# Designing a minibinder for an Acacia ubiquitin-like protease domain

The binder covers an exposed strand edge and a neighbouring, largely hydrophobic helical surface on its target, a ubiquitin-like protease family profile domain-containing protein from Acacia crassicarpa. Its 64 residues form two strands and two helices.

Target sequence: MSQTTMEQRQEYISRRLCNVRRKVYLLPFFHSRHWQLVLMCMAEYKVIFLCSTHGEPVPTLVQTINDAMRTFQIDALKNRPSKAKEPKWLRLETRRQPQASNLCGQYIMKHMYDIVTKGNTKLYAKMFQCPAPFSDAELEHIRNLFCQYLYDLILSDQGQ

Starting binder: MKKPDVGAQKDENGDILVIITLDDDDDDDDPEEFAQEILGAFAKDAPSEDPELFEKFIKFLSKR

The predicted pose of the binder on its target:
Amino acid sequence: MSQTTMEQRQEYISRRLCNVRRKVYLLPFFHSRHWQLVLMCMAEYKVIFLCSTHGEPVPTLVQTINDAMRTFQIDALKNRPSKAKEPKWLRLETRRQPQASNLCGQYIMKHMYDIVTKGNTKLYAKMFQCPAPFSDAELEHIRNLFCQYLYDLILSDQGQ
Amino acid sequence: MKKPDVGAQKDENGDILVIITLDDDDDDDDPEEFAQEILGAFAKDAPSEDPELFEKFIKFLSKR
């Protein structure tokens, strides 16, 4: 039986944090037919929320992430519960897609590309403080990367 | 062998949360290839949770 409660999602996230202990986690989130990206920066203890339509994060998502990060401080870092803090959610003027476009998936893919290829976690807030849309060339690059991946995947499956 | 560690969860409302764990913050052998693997891992796991959503991603990515 699959369990989908907020508590179980929180426990899943906190266990990944405790077991893997990386500096950065990428959490693509699909809600109301819209992709958004959450970036958990563990060393800086900050959360960056990237929404190309500048919507607010869903309160249950915020609670889930905050609770998972607080649990990490208690269970993995051995902080007393009274000392465990919620992370700071950064309020940034992030990239805004053109009105009436369906680009949110490409936006989060471009963000993930930038995180991986340009990654200095201390500079992420500065990198994402940019409200201008991605250029057509930037989005075309991401589309080409994804299409190449799909093509390669199809070729590898043919031998199966 | 897949390098990025990806997990996905779908709740009863149809919301999907994906968590991608980057292996190493000092891996700089080929960041372009690593980025393509992250994007591929995301695309592979997200469609298995919601095939209609994957189809929409493909439509978005294939042409304007």

All structures and binding changes here are computational predictions, not measurements. Target residues are always labelled as such; all others belong to the binder.

## Candidate 1

Q: Can I order I to T at position 19 and I to V at position 58 without losing binding?

A: Yes, predicted binding holds steady. Strand residue 19 trades target Y12 and L27 for target R16, while the shorter V58 loses target L150. The starting design stays.

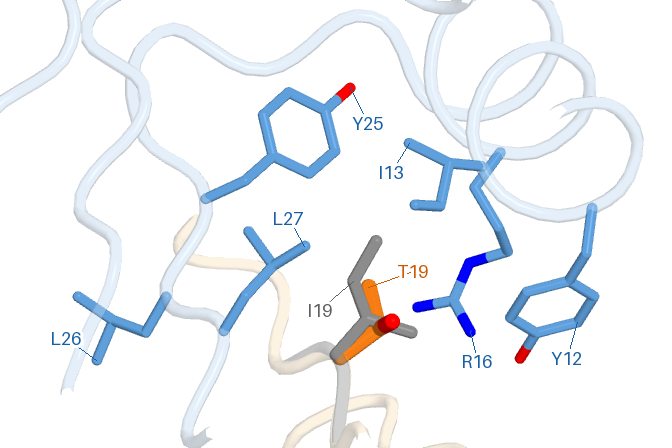
I to T at position 19 (old side chain gray, new orange), with target Y12, R16 and L27 in blue. These views use one predicted model apiece and draw its polar contacts as dashes; the description keeps to bonds found in a majority of the models.

## Candidate 2

Q: Do V to I at position 18, G to A at 40 and L to T at 61 favour binding or disfavour it?

A: They favour it in the model, and are carried forward. The longer I18 keeps its strand pairing and reaches target W35. A40 packs against target Y149, replacing a backbone hydrogen bond. These gains may outweigh position 61 losing target R143 and F146.

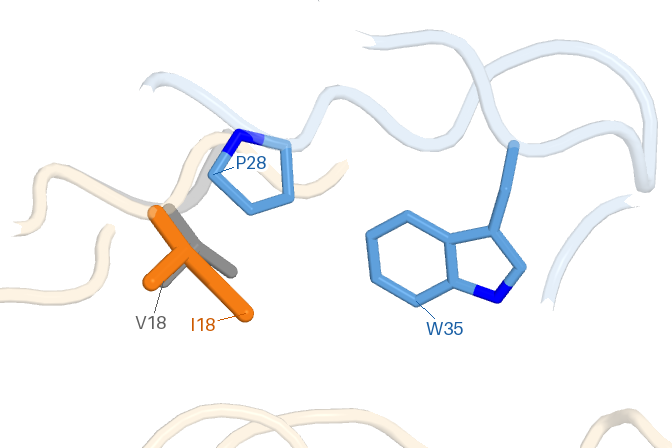
V to I at position 18, with target P28 and W35.

## Candidate 3

Q: After Q to T at position 9, I to V at 18 and F to L at 57, does the binder attach better?

A: No, it is predicted to attach about as before. T9 preserves hydrogen bonds to target R9. V18 loses target W35, perhaps offset by L57 meeting target Q106, R143 and F146. Candidate 2 stays.

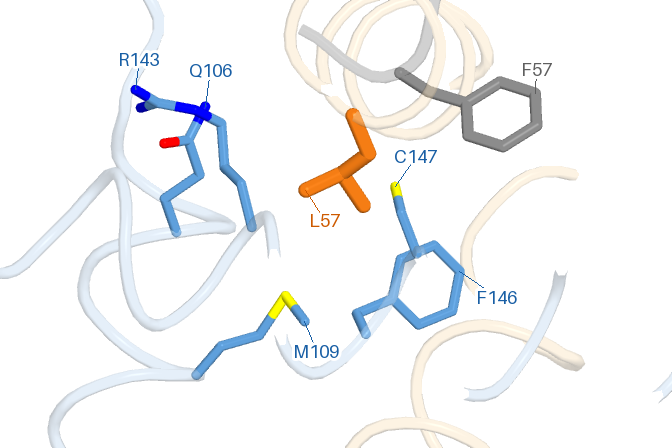
F to L at position 57, old binder overlaid on the new pose, with target Q106, R143 and F146.

## Candidate 4

Q: With G to S at position 14 and R to S at 64, does binding match, exceed or fall short of the best design so far?

A: It is predicted to fall short. Both positions only graze the target beforehand, so the contacts offer little explanation.

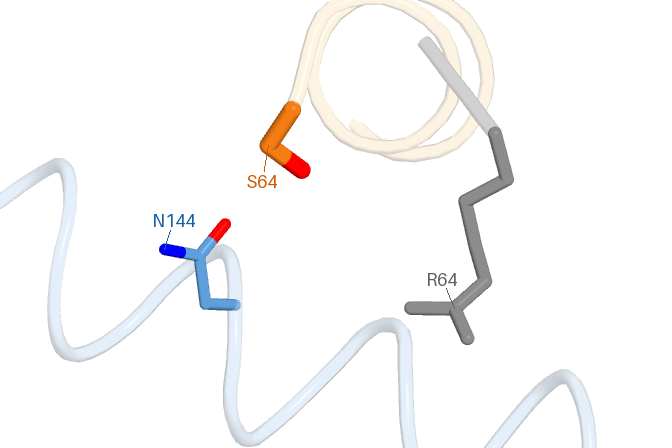
R to S at position 64, old binder overlaid on the new pose, with target N144.

## Candidate 5

Q: Can I safely order I to K at position 19, A to P at 35 and A to V at 46?

A: No, predicted binding drops sharply, and the model cannot place the binder reliably. Lysine brings charge where I19 lies against target Y12, I13 and L27, and proline may disrupt the first helix beside target Y113 and V116. Neither is tested alone.

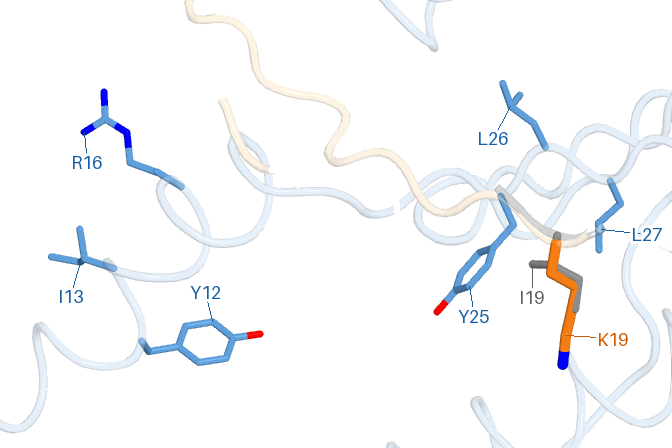
I to K at position 19, with target Y12, I13 and L27.

## Candidate 6

Q: Do A to F at position 8, I to L at 16 and P to L at 31 favour binding or disfavour it?

A: They are predicted to disfavour it. L16 keeps its backbone bond to target F30 but stops packing there, a possible cost. F8 and L31 remain at the fringe.

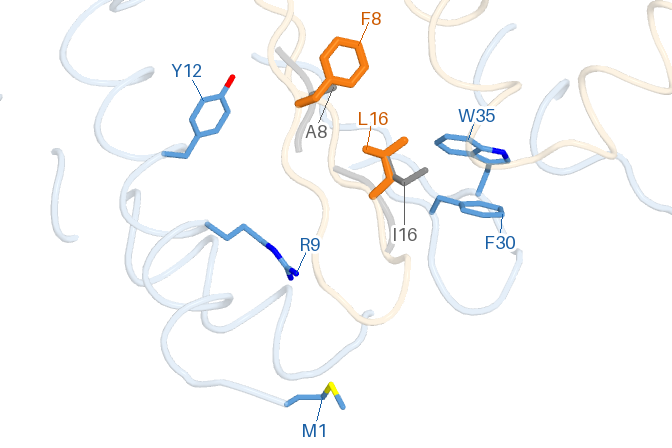
I to L at position 16 and A to F at 8, with target Y12 and F30.

## Candidate 7

Q: Does the binder attach better after T to R at position 21, A to L at 35 and K to E at 56?

A: No, modelled attachment weakens. E56 forms a salt bridge with target R33, but R21 loses target V20 and R22. The binder shifts, possibly to accommodate L35, and E32 loses target Y113.

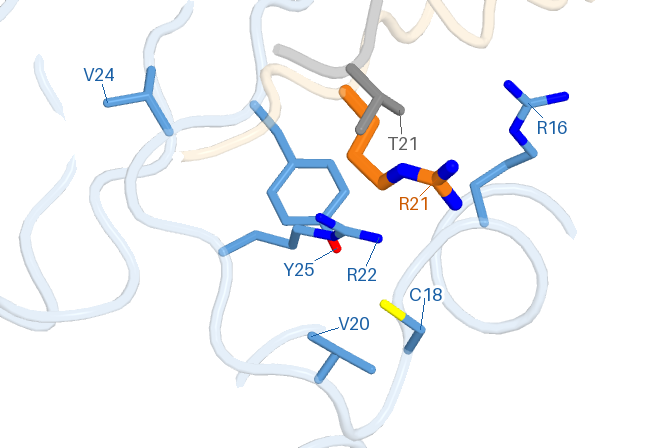
T to R at position 21, with target V20, R22 and Y25.

## Candidate 8

Q: Determine whether E to V at position 32, A to V at 43 and L to M at 53 retain, raise or lower binding.

A: They retain predicted binding. V32 cannot hydrogen-bond to target Y113, V43 exchanges target Y149 for target M109, and M53 reaches target G105. These changes may cancel out, and candidate 2 stays.

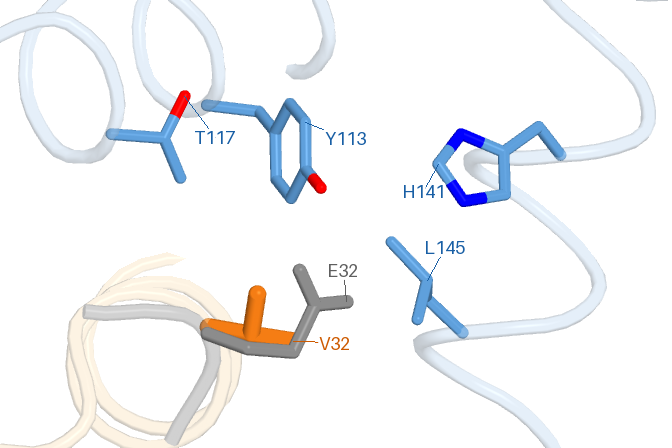
E to V at position 32, with target Y113, T117 and L145.

## Candidate 9

Q: Can I order I to V at position 16, E to Y at 32 and I to Q at 38 without worry?

A: No, expected binding falls steeply, and no dependable complex emerges. The original residues contact target F30, Y113 and M112, respectively. Polar glutamine may suit that last, hydrophobic site poorly, but the cause is unresolved.

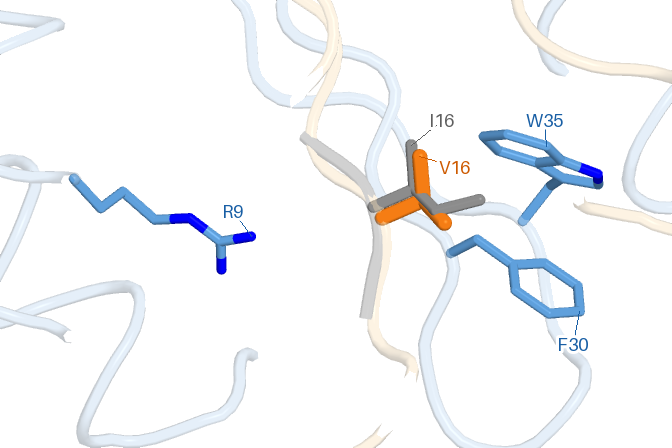
I to V at position 16, with target F30 and W35.

## Candidate 10

Q: Do T to W at position 21, L to M at 22 and A to V at 43 help binding or hinder it?

A: They hinder it in the model. M22 reaches target I115 and V116 but loses its backbone pairing with target V24, while W21 and V43 find no new partners. Extra packing may not make up for lost strand pairing.

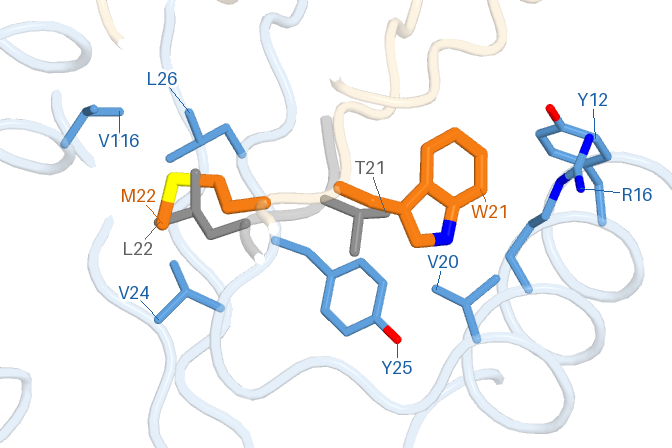
L to M at position 22 and T to W at 21, with target V24, Y25 and V116.

## Candidate 11

Q: After I to T at position 19, A to L at 46 and P to R at 47, is attachment better?

A: Yes, predicted attachment improves, and all three are kept. Where proline had no stable contact, R47 lies against target L153 and forms a salt bridge with target D157. L46 offers target W35 a larger hydrophobic group, and T19 meets target R16. Candidate 1 also contains T19 without a gain, which hints at the helix mutations.

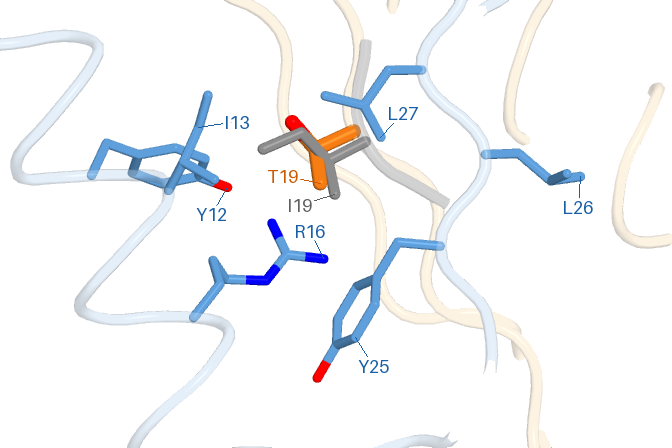
I to T at position 19, with target Y12, R16 and L27.

## Candidate 12

Q: With E to D at position 49, F to Y at 57 and S to G at 62, does binding match, exceed or trail the best design so far?

A: It is predicted to trail far behind. Y57 loses target W35 and G105, perhaps because its hydroxyl fits this nonpolar site badly. Positions 49 and 62 lose only marginal contacts, though glycine may loosen the second helix.

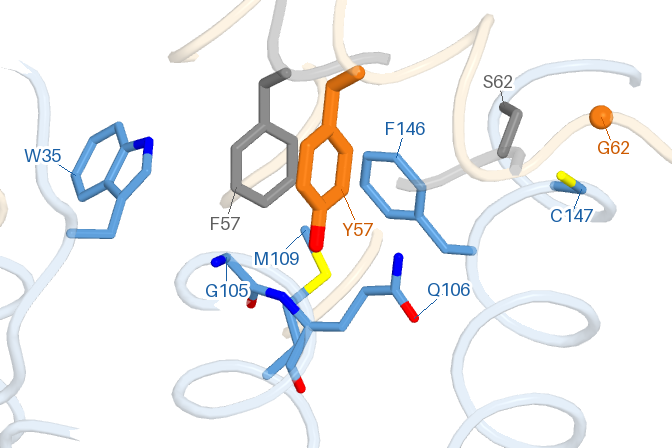
F to Y at position 57 and S to G at 62, with target W35, G105 and F146.

## Candidate 13

Q: Can I order K to D at position 44 and F to D at 60 without losing binding?

A: Yes, binding is expected to improve, and both are kept. D44 hydrogen-bonds to target Y149, where lysine had no lasting partner. D60 gains a hydrogen bond to target N102 and loses a backbone bond to target Q106. Short acceptors seem to suit these polar groups.

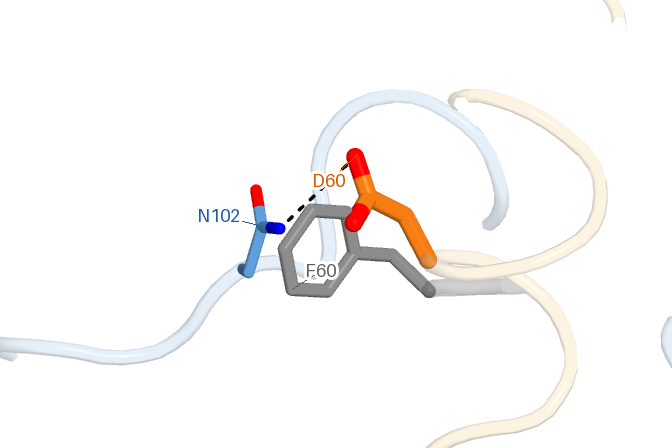
F to D at position 60, with target N102.

## Candidate 14

Q: Do T to I at position 21 and K to E at 56 favour binding or disfavour it?

A: Neither, the model suggests. I21 adds target V20 and E56 pairs with target R33, but T19 loses its hydrogen bond to target Y12, possibly cancelling the gains. Candidate 13 stays.

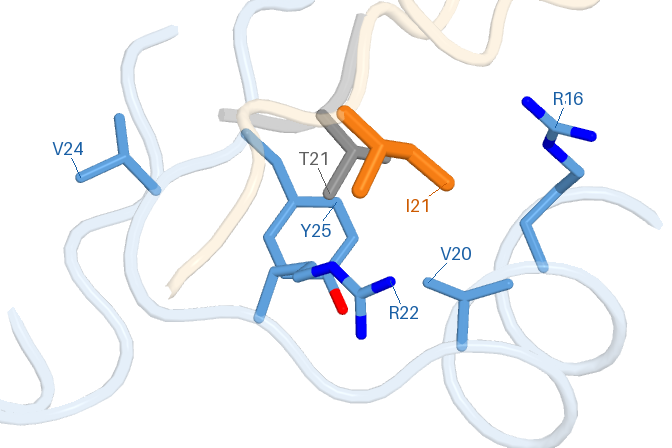
T to I at position 21, with target V20, R22 and Y25.

## Candidate 15

Q: Does the binder attach better after G to T at position 7, I to V at 18 and R to N at 64?

A: No, computed attachment is about as before. T7 hydrogen-bonds to target Y12 and R16, but positions 7 and 8 lose backbone bonds to that tyrosine. V18 preserves strand pairing, and N64 remains peripheral. None is kept.

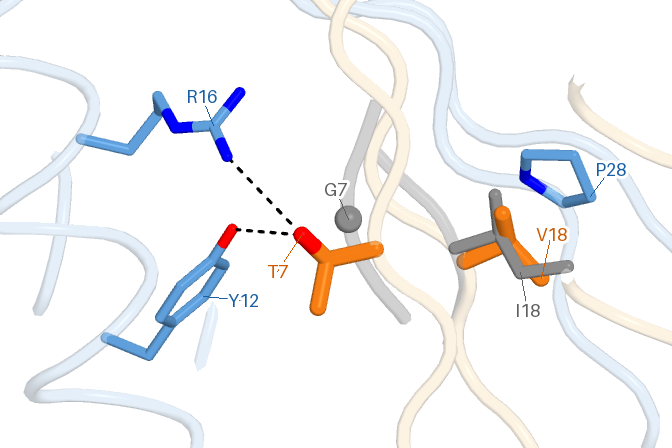
I to V at position 18 and G to T at 7, with target Y12, R16 and P28.

## Candidate 16

Q: Determine whether T to F at position 21, I to W at 38 and T to L at 61 retain, raise or lower binding.

A: They greatly lower predicted binding. F21 trades target R22 for target R16, and G7 and A8 lose backbone bonds to target Y12. W38 still meets target V116, and L61 adds target Q106. Aromatic bulk may strain the fit, but the contacts hardly explain so large a drop.

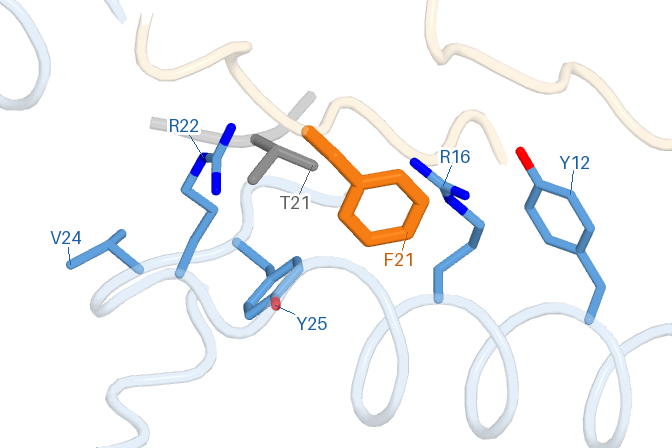
T to F at position 21, with target R16, R22 and Y25.

## Candidate 17

Q: Can I safely order D to W at position 23 and R to Y at 47?

A: No, binding is expected to drop. Loop residue W23 gains target V24, but Y47 loses target L153 and the salt bridge to target D157, which is the likelier cause.

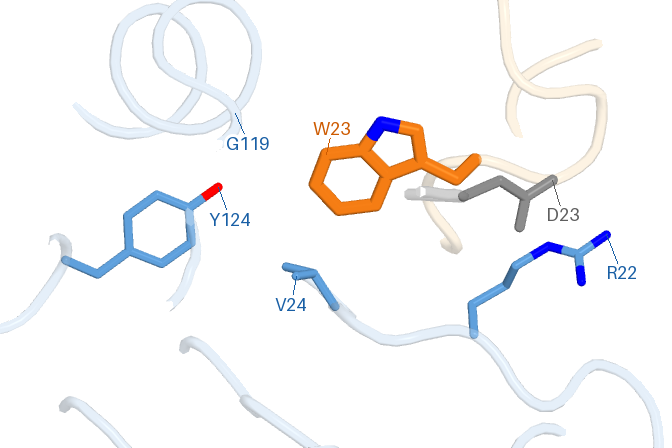
D to W at position 23, with target R22 and V24.

## What the target wants

Candidate 13 is the best design overall and is predicted to bind far better than the start. It combines the mutations of candidates 2, 11 and 13.

Final binder: MKKPDVGAQKDENGDILITITLDDDDDDDDPEEFAQEILAAFADDLRSEDPELFEKFIKDTSKR

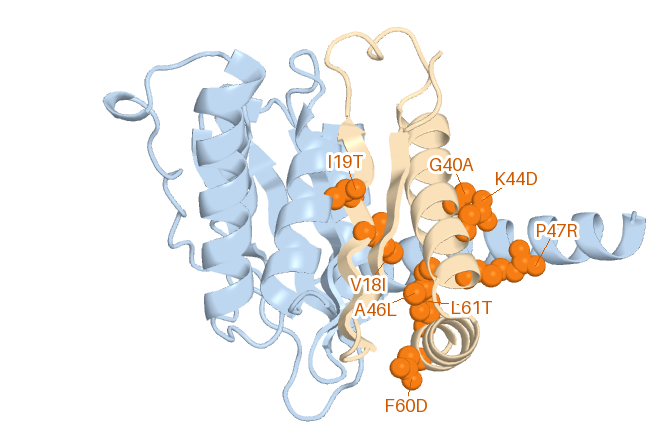
The final complex, with the target pale blue, the binder pale orange and side chains that differ from the start as orange spheres.

The predictions favour a strand whose positions 16, 18, 20 and 22 pair with the backbone of target F30, P28, L26 and V24 and carry branched hydrophobic side chains. Nearby, acidic D5, D11 and D15 complement target R16 and R9, and T19 hydrogen-bonds to target Y12 and R16.

On the helices, they favour a hydrophobic centre: L39, F42, L46 and F57 cover the patch around target W35, M109 and M112, with alanines at 35 and 40. Polar partners line the rim, with D44 meeting target Y149, R47 target D157, and D60 target N102.

Because mutations come in groups, the warnings are inferences. The predictions disfavour designs with long or aromatic residues at 21, lysine at 19, proline or leucine at 35, glutamine or tryptophan at 38, tyrosine at 47 or 57, or leucine or valine in place of I16.